The target is a LexA repressor DNA-binding domain-containing protein from Streptomyces.

Target sequence: MGRYREYLTERQEQILRHIRMAITGQGDAPTVAELAAAMGMQPSSLHYQLRELETKGAIVREPHRHRGIRLA

Starting binder: PKLTPEDLAYQEYMQFYEEFPATPDDADLNLEGKSREELERMLAFKRRMAREHARRLGDGIPEARAEKAELEEHIRLLEEALA

The two are predicted to dock like this:
Amino acid sequence: MGRYREYLTERQEQILRHIRMAITGQGDAPTVAELAAAMGMQPSSLHYQLRELETKGAIVREPHRHRGIRLA
Amino acid sequence: PKLTPEDLAYQEYMQFYEEFPATPDDADLNLEGKSREELERMLAFKRRMAREHARRLGDGIPEARAEKAELEEHIRLLEEALA
């Protein structure tokens, strides 16, 4: 919360909740495909939102890992 | 080694989006209010993107398969709008 540069949209908060749930539930980050399916989003829409979340400092992505999304 | 074949395919997937960054118009494919010239530019871009996607990305990760399907659908919708 204090680490975010800007406030998050409602959609972005929903995405973060799904990331958090996947990590707590399965012990690892969701793939982009898993997250898109859970959110009911097309891949390009999710990719845009993940880039926005990364820019806002809400997530970090390991660019070399399929399950590289991390909560900030 | 700590990288799997899926990780390597994902690296190419991430590299692809550096050349073809998603935008709000591309992300949701908004055709409303677009001129013919705008639609033609969008179609040309999507066709180039689809060709590069096919060349650089296989069907090796679900993300690549889903994006191929999305690009094909976007092209179809743009072609319909211009028909």

All structures and outcomes here are computed predictions, with nothing measured in a lab.

## Design 1

What does Pro62→Ala + Glu70→Asp, in helix 4, do for the starting binder?

Result: It ranks worse, so the start remains the working design. Neither binder is placed reliably on the target, so contacts cannot explain the difference.

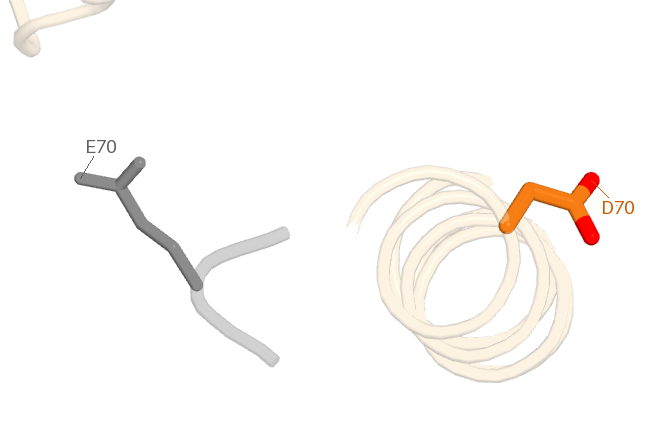
Glu70→Asp, with the old binder overlaid on the new pose (old side chain gray, new orange); target residues, otherwise blue, are too distant to draw. In every panel, a dashed line is a polar contact in that particular model; the text counts only contacts that most of the models share.

## Design 2

How does the binder fare with Lys2→Pro + Tyr10→Phe, in its opening loop and helix 1?

Result: Predicted affinity rises, and this becomes the working design. The binder now has a defined position, with Phe10 against target Val32, Pro63, Arg65 and His66, and Pro2 grazing Arg65. Either swap could be responsible.

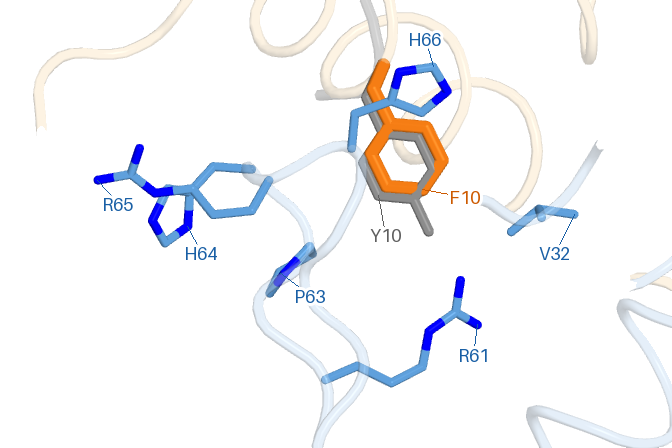
Tyr10→Phe among target Val32, Arg61 and Pro63 through His66.

## Design 3

What follows from Asp26→Ala + Glu63→Asp, in helices 2 and 4?

Result: The design ranks far worse and has no reliable placement. Asp26 only brushes target Ser44, but Glu63 packs against target Val32, Ala33 and His66, hydrogen-bonding to the histidine and the backbone of the other two. The shorter aspartate may not reach them.

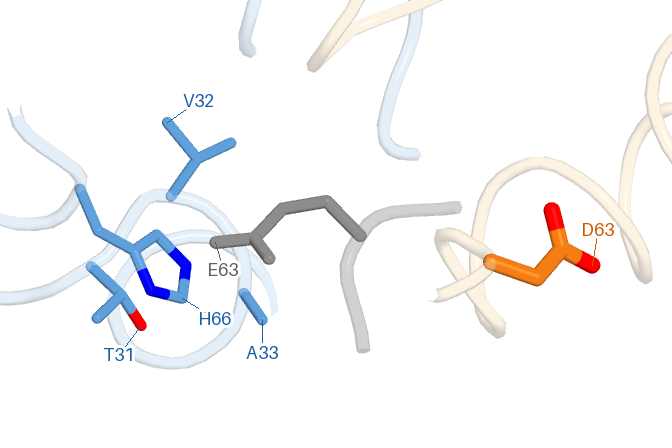
Glu63→Asp on the earlier pose, near target Val32, Ala33 and His66.

## Design 4

And with a helix 1 partner instead, as Glu6→Ala + Glu63→Asp?

Result: Predicted affinity falls steeply, and the pose is again uncertain. Alanine removes the Glu6 side chain that rests on target His66, though suspicion falls mainly on the swap shared with design 3.

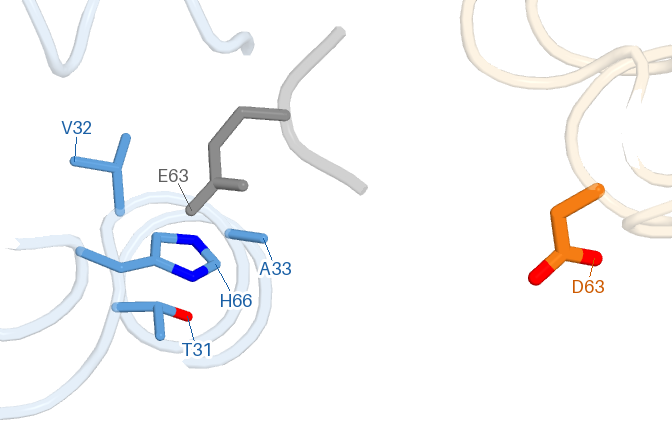
Glu63→Asp overlaid on the earlier pose, beside target Thr31, Val32, Ala33 and His66.

## Design 5

How does Ala22→Phe + Thr23→Asp, in the loop before helix 2, compare?

Result: It ranks much worse, with no dependable pose. In the working design, Ala22 sits against target His47 and Tyr48, and Thr23 skims Tyr48. Added bulk or a charge beside these rings may fit poorly.

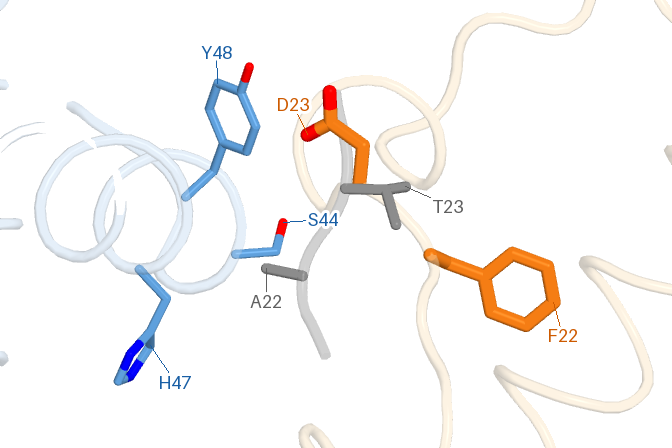
Ala22→Phe + Thr23→Asp on the earlier pose, with target Ser44, His47 and Tyr48.

## Design 6

What does Glu63→Gln do alone?

Result: Predicted affinity falls sharply, and the binder's position becomes unclear. Glutamine keeps glutamate's length but trades its carboxylate for a neutral amide. This suggests that target His66 and the backbone of Val32 and Ala33 favor a charged hydrogen-bond acceptor.

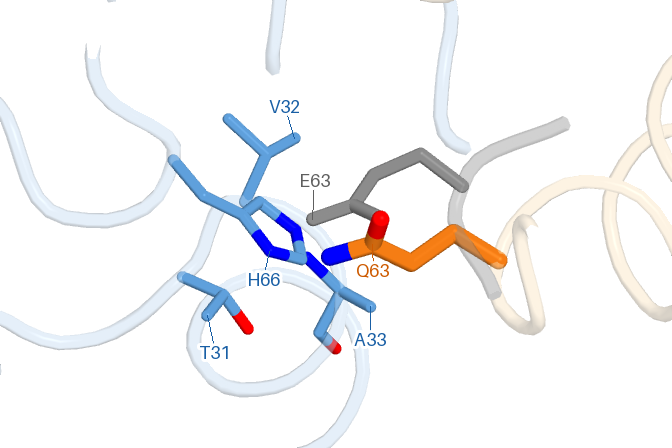
Glu63→Gln on the earlier pose, by target Val32, Ala33 and His66.

## Design 7

What comes of Phe10→Tyr + Glu67→Leu, in helices 1 and 4?

Result: The pair ranks better and is carried forward. Tyr10 keeps the ring's contacts with target Val32, Arg65 and His66, though not Pro63. Leu67 lightly touches target Pro43, as glutamate does, and also Ser44, to which binder Tyr17 gains a hydrogen bond. A nonpolar residue may suit the spot beside Pro43, but neither swap is tested alone.

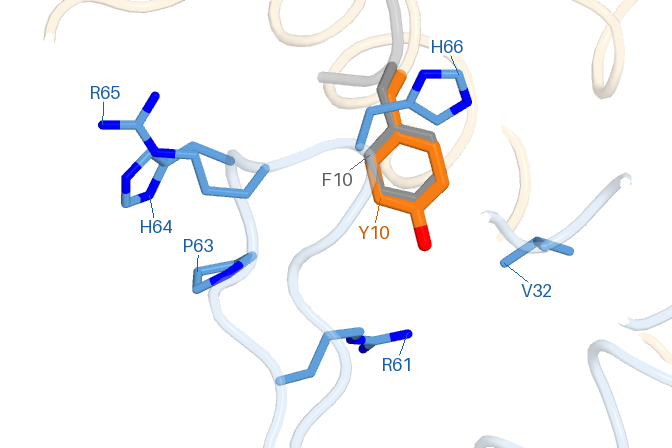
Phe10→Tyr with target Val32, Arg61 and Pro63 through His66.

## Design 8

How does Tyr17→Gln, in helix 1, affect the ranking?

Result: It ranks better, and Gln17 joins the working design. Glutamine still lies against target His47 but lacks tyrosine's hydrogen bond to Ser44. Binder Leu67 now settles onto target Pro43, while binder Ala22 leaves target Tyr48. These mixed changes offer no clear explanation.

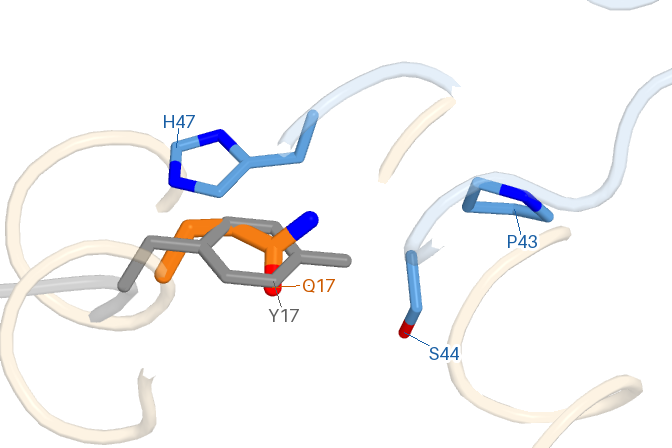
Tyr17→Gln near target Pro43, Ser44 and His47.

## Design 9

What happens with Pro24→Phe, in helix 2?

Result: Predicted affinity falls a long way, and no trustworthy pose remains. Pro24 rests on the ring of target Tyr48. Phenylalanine may be too large there, or the helix may depend on proline's constrained backbone.

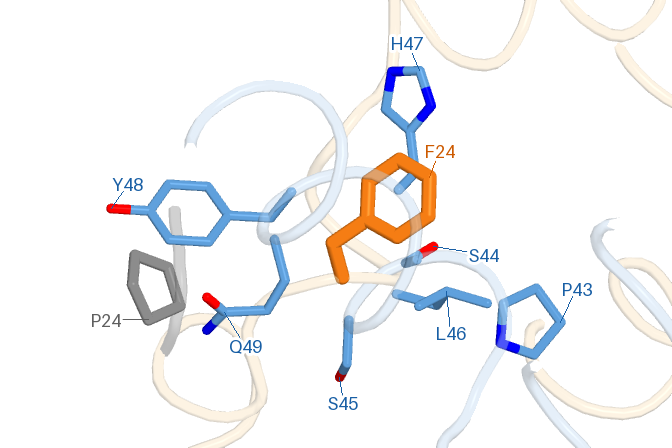
Pro24→Phe on the earlier pose, alongside target Pro43 through Gln49.

## Design 10

Where does Ala27→Ser + Asp28→Met, also in helix 2, rank?

Result: Far worse, with the binder's placement in doubt. Ala27 nestles against target Ser44 and Ser45, and both its backbone and binder Asp28 hydrogen-bond to Ser45. Methionine is a poor substitute for that polar side chain, although the new serine could also contribute.

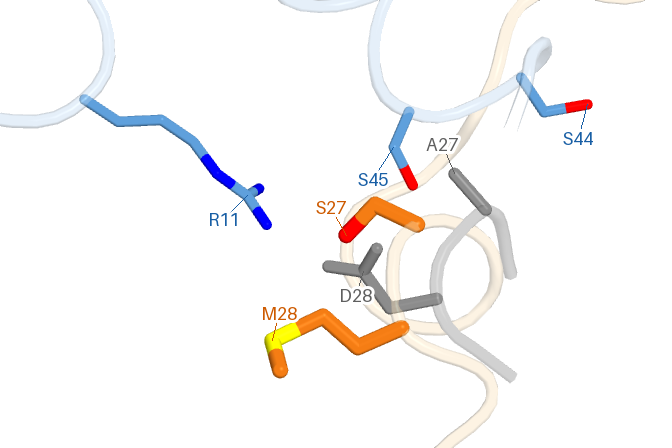
Ala27→Ser + Asp28→Met on the earlier pose, with target Arg11, Ser44 and Ser45.

## Design 11

What is the effect of Gln17→Phe?

Result: The design ranks worse, so Gln17 stays. Both side chains contact target His47, and binder Tyr13 even gains packing and a hydrogen bond there. The contacts do not explain the drop, but both aromatic residues tried at position 17 trail glutamine.

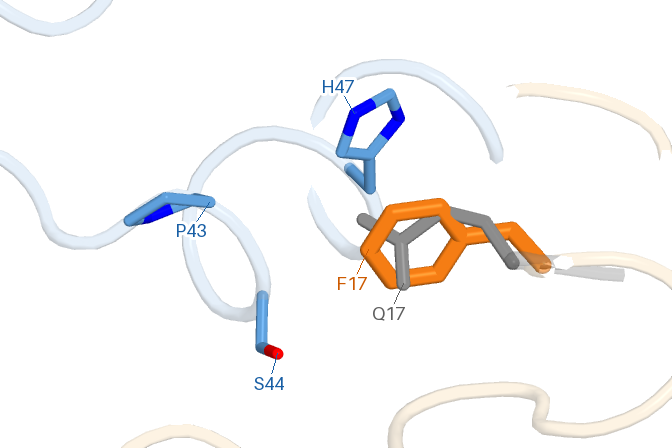
Gln17→Phe beside target Pro43, Ser44 and His47.

## Design 12

How does Gln11→Phe + Glu70→Asp, in helices 1 and 4, turn out?

Result: Predicted affinity falls heavily, leaving the pose unresolved. Gln11 touches and hydrogen-bonds to target His64. Glu70 lies along target Gln42, Pro43 and Ser44, bonding to that serine's backbone and side chain. Phenylalanine cannot make glutamine's bond and aspartate may fall short, so either could be at fault.

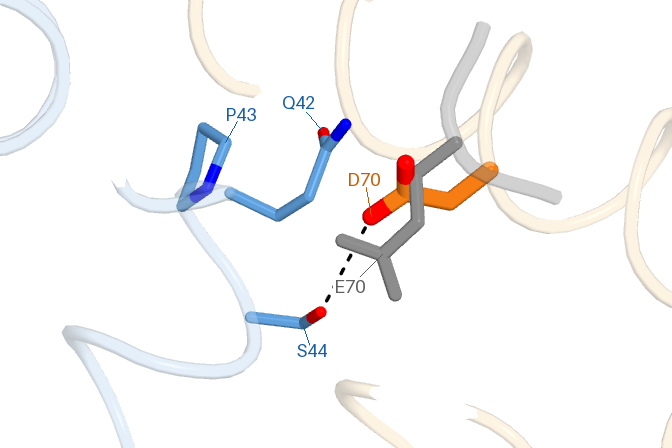
Glu70→Asp with target Gln42, Pro43 and Ser44.

## Design 13

What about Gln17→Val + Asp28→Glu, in helices 1 and 2?

Result: Predicted affinity rises, and both swaps enter the working design. Val17 retains the contact with target His47, and Glu28 the hydrogen bond to target Ser45. Binder Tyr13 gains packing and a hydrogen bond with His47, but it does so in design 11 too, so that alone cannot explain the rise.

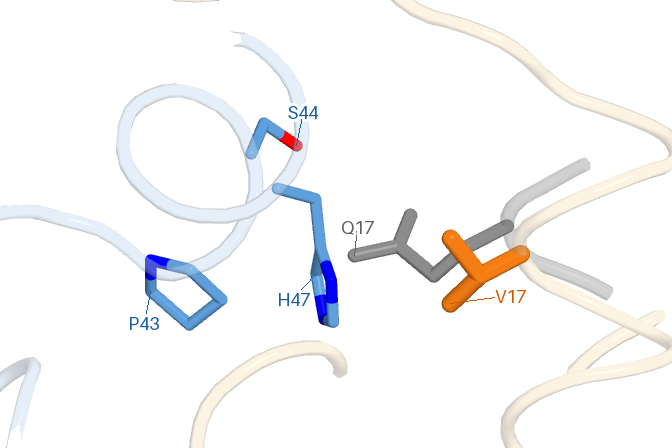
Gln17→Val next to target Pro43, Ser44 and His47.

## Design 14

What does Pro1→Trp + His74→Asn, at the binder's tip and in helix 4, bring?

Result: It ranks worse. Trp1 keeps the backbone hydrogen bond to target Arg65 and adds packing, whereas Asn74 loses histidine's bond to target Gln42 and finds no steady partner. That loss plausibly outweighs the gain.

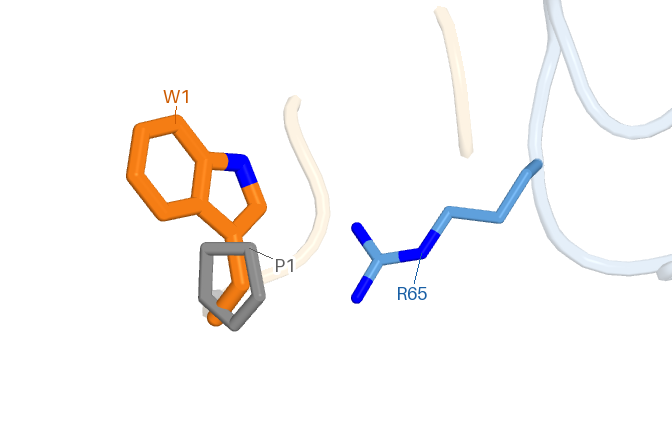
Pro1→Trp beside target Arg65.

## Design 15

How does the binder respond to Asp7→Asn + Tyr10→Leu, both in helix 1?

Result: There is a large fall in predicted affinity. Asp7 forms a salt bridge with target Arg65 and a hydrogen bond to the His66 backbone, while neutral Asn7 merely grazes His66. Tyr10 here spans target Val32, Pro63, Arg65 and His66, but leucine reaches only His66. Binder Pro1, Leu3 and Ile61 also lose contacts with this target loop, suggesting that the whole patch loosens.

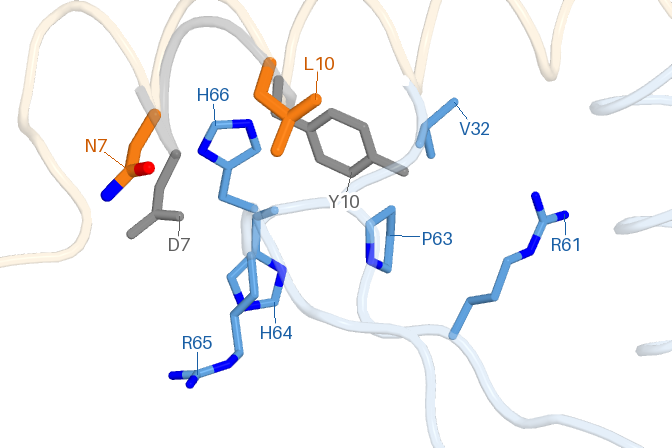
Asp7→Asn + Tyr10→Leu among target Val32, Arg61 and Pro63 through His66.

## Design 16

Where does Val17→Pro + Glu28→Lys leave the binder?

Result: It ranks much worse and cannot be placed with confidence. Proline may distort helix 1 where valine meets target His47, and lysine reverses the charge of the side chain bonded to target Ser45. Their effects cannot be separated.

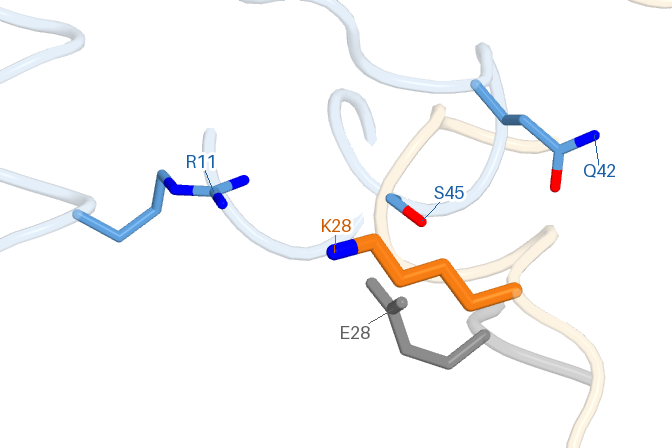
Glu28→Lys on the earlier pose, near target Arg11, Gln42 and Ser45.

## Design 17

What does Glu28→Asn do by itself?

Result: The ranking is about level, and Glu28 stays. Asparagine preserves the hydrogen bond to target Ser45, although binder Pro62 slips off target Ala33. The bond seems to matter more here than a negative charge.

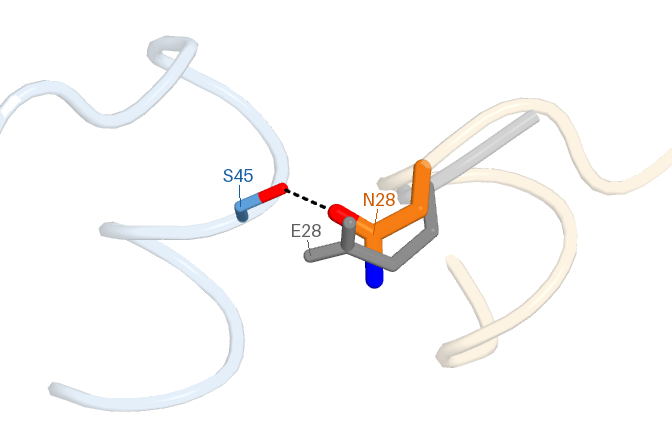
Glu28→Asn with target Ser45.

## Which design ranks best overall?

Design 13 does, ranking far better than the start and with a confidently predicted interface. Relative to the start, it carries Lys2→Pro + Tyr17→Val + Asp28→Glu + Glu67→Leu.

Its sequence: PPLTPEDLAYQEYMQFVEEFPATPDDAELNLEGKSREELERMLAFKRRMAREHARRLGDGIPEARALKAELEEHIRLLEEALA

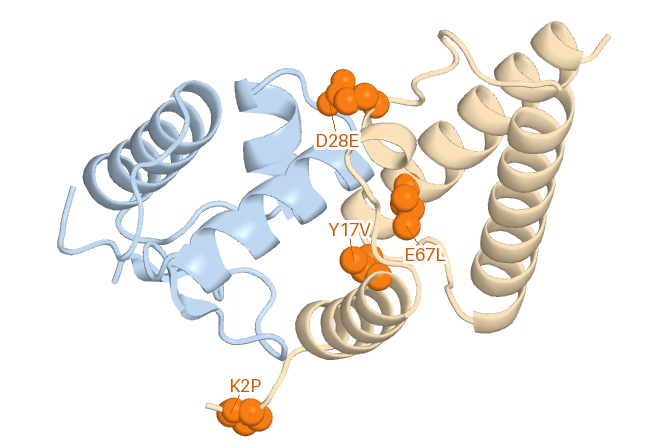
The final complex, with the target pale blue, the binder pale orange and side chains that differ from the start as orange spheres.

## What does this target want from a binder?

The predictions favor long acidic side chains on helix 4 that reach the target's backbone. The clearest case is binder Glu63, at target Val32, Ala33 and His66, where even glutamine ranks far worse. Binder Glu70 at target Ser44 and binder His74 at target Gln42 also appear useful, though that evidence comes from paired swaps.

On helix 1, the preferred combination is acidic Asp7 facing target Arg65 with an aromatic ring at position 10. Binder position 17, against target His47, does better with glutamine, or valine alongside Glu28, than with an aromatic ring. On helix 2, the predictions favor Pro24 against target Tyr48, and small Ala27 with a hydrogen-bond acceptor at position 28 for target Ser45.

They disfavor shortening binder Glu63 or Glu70, adding bulk beside target Tyr48, and pairing a proline at binder position 17 with a positive charge at 28.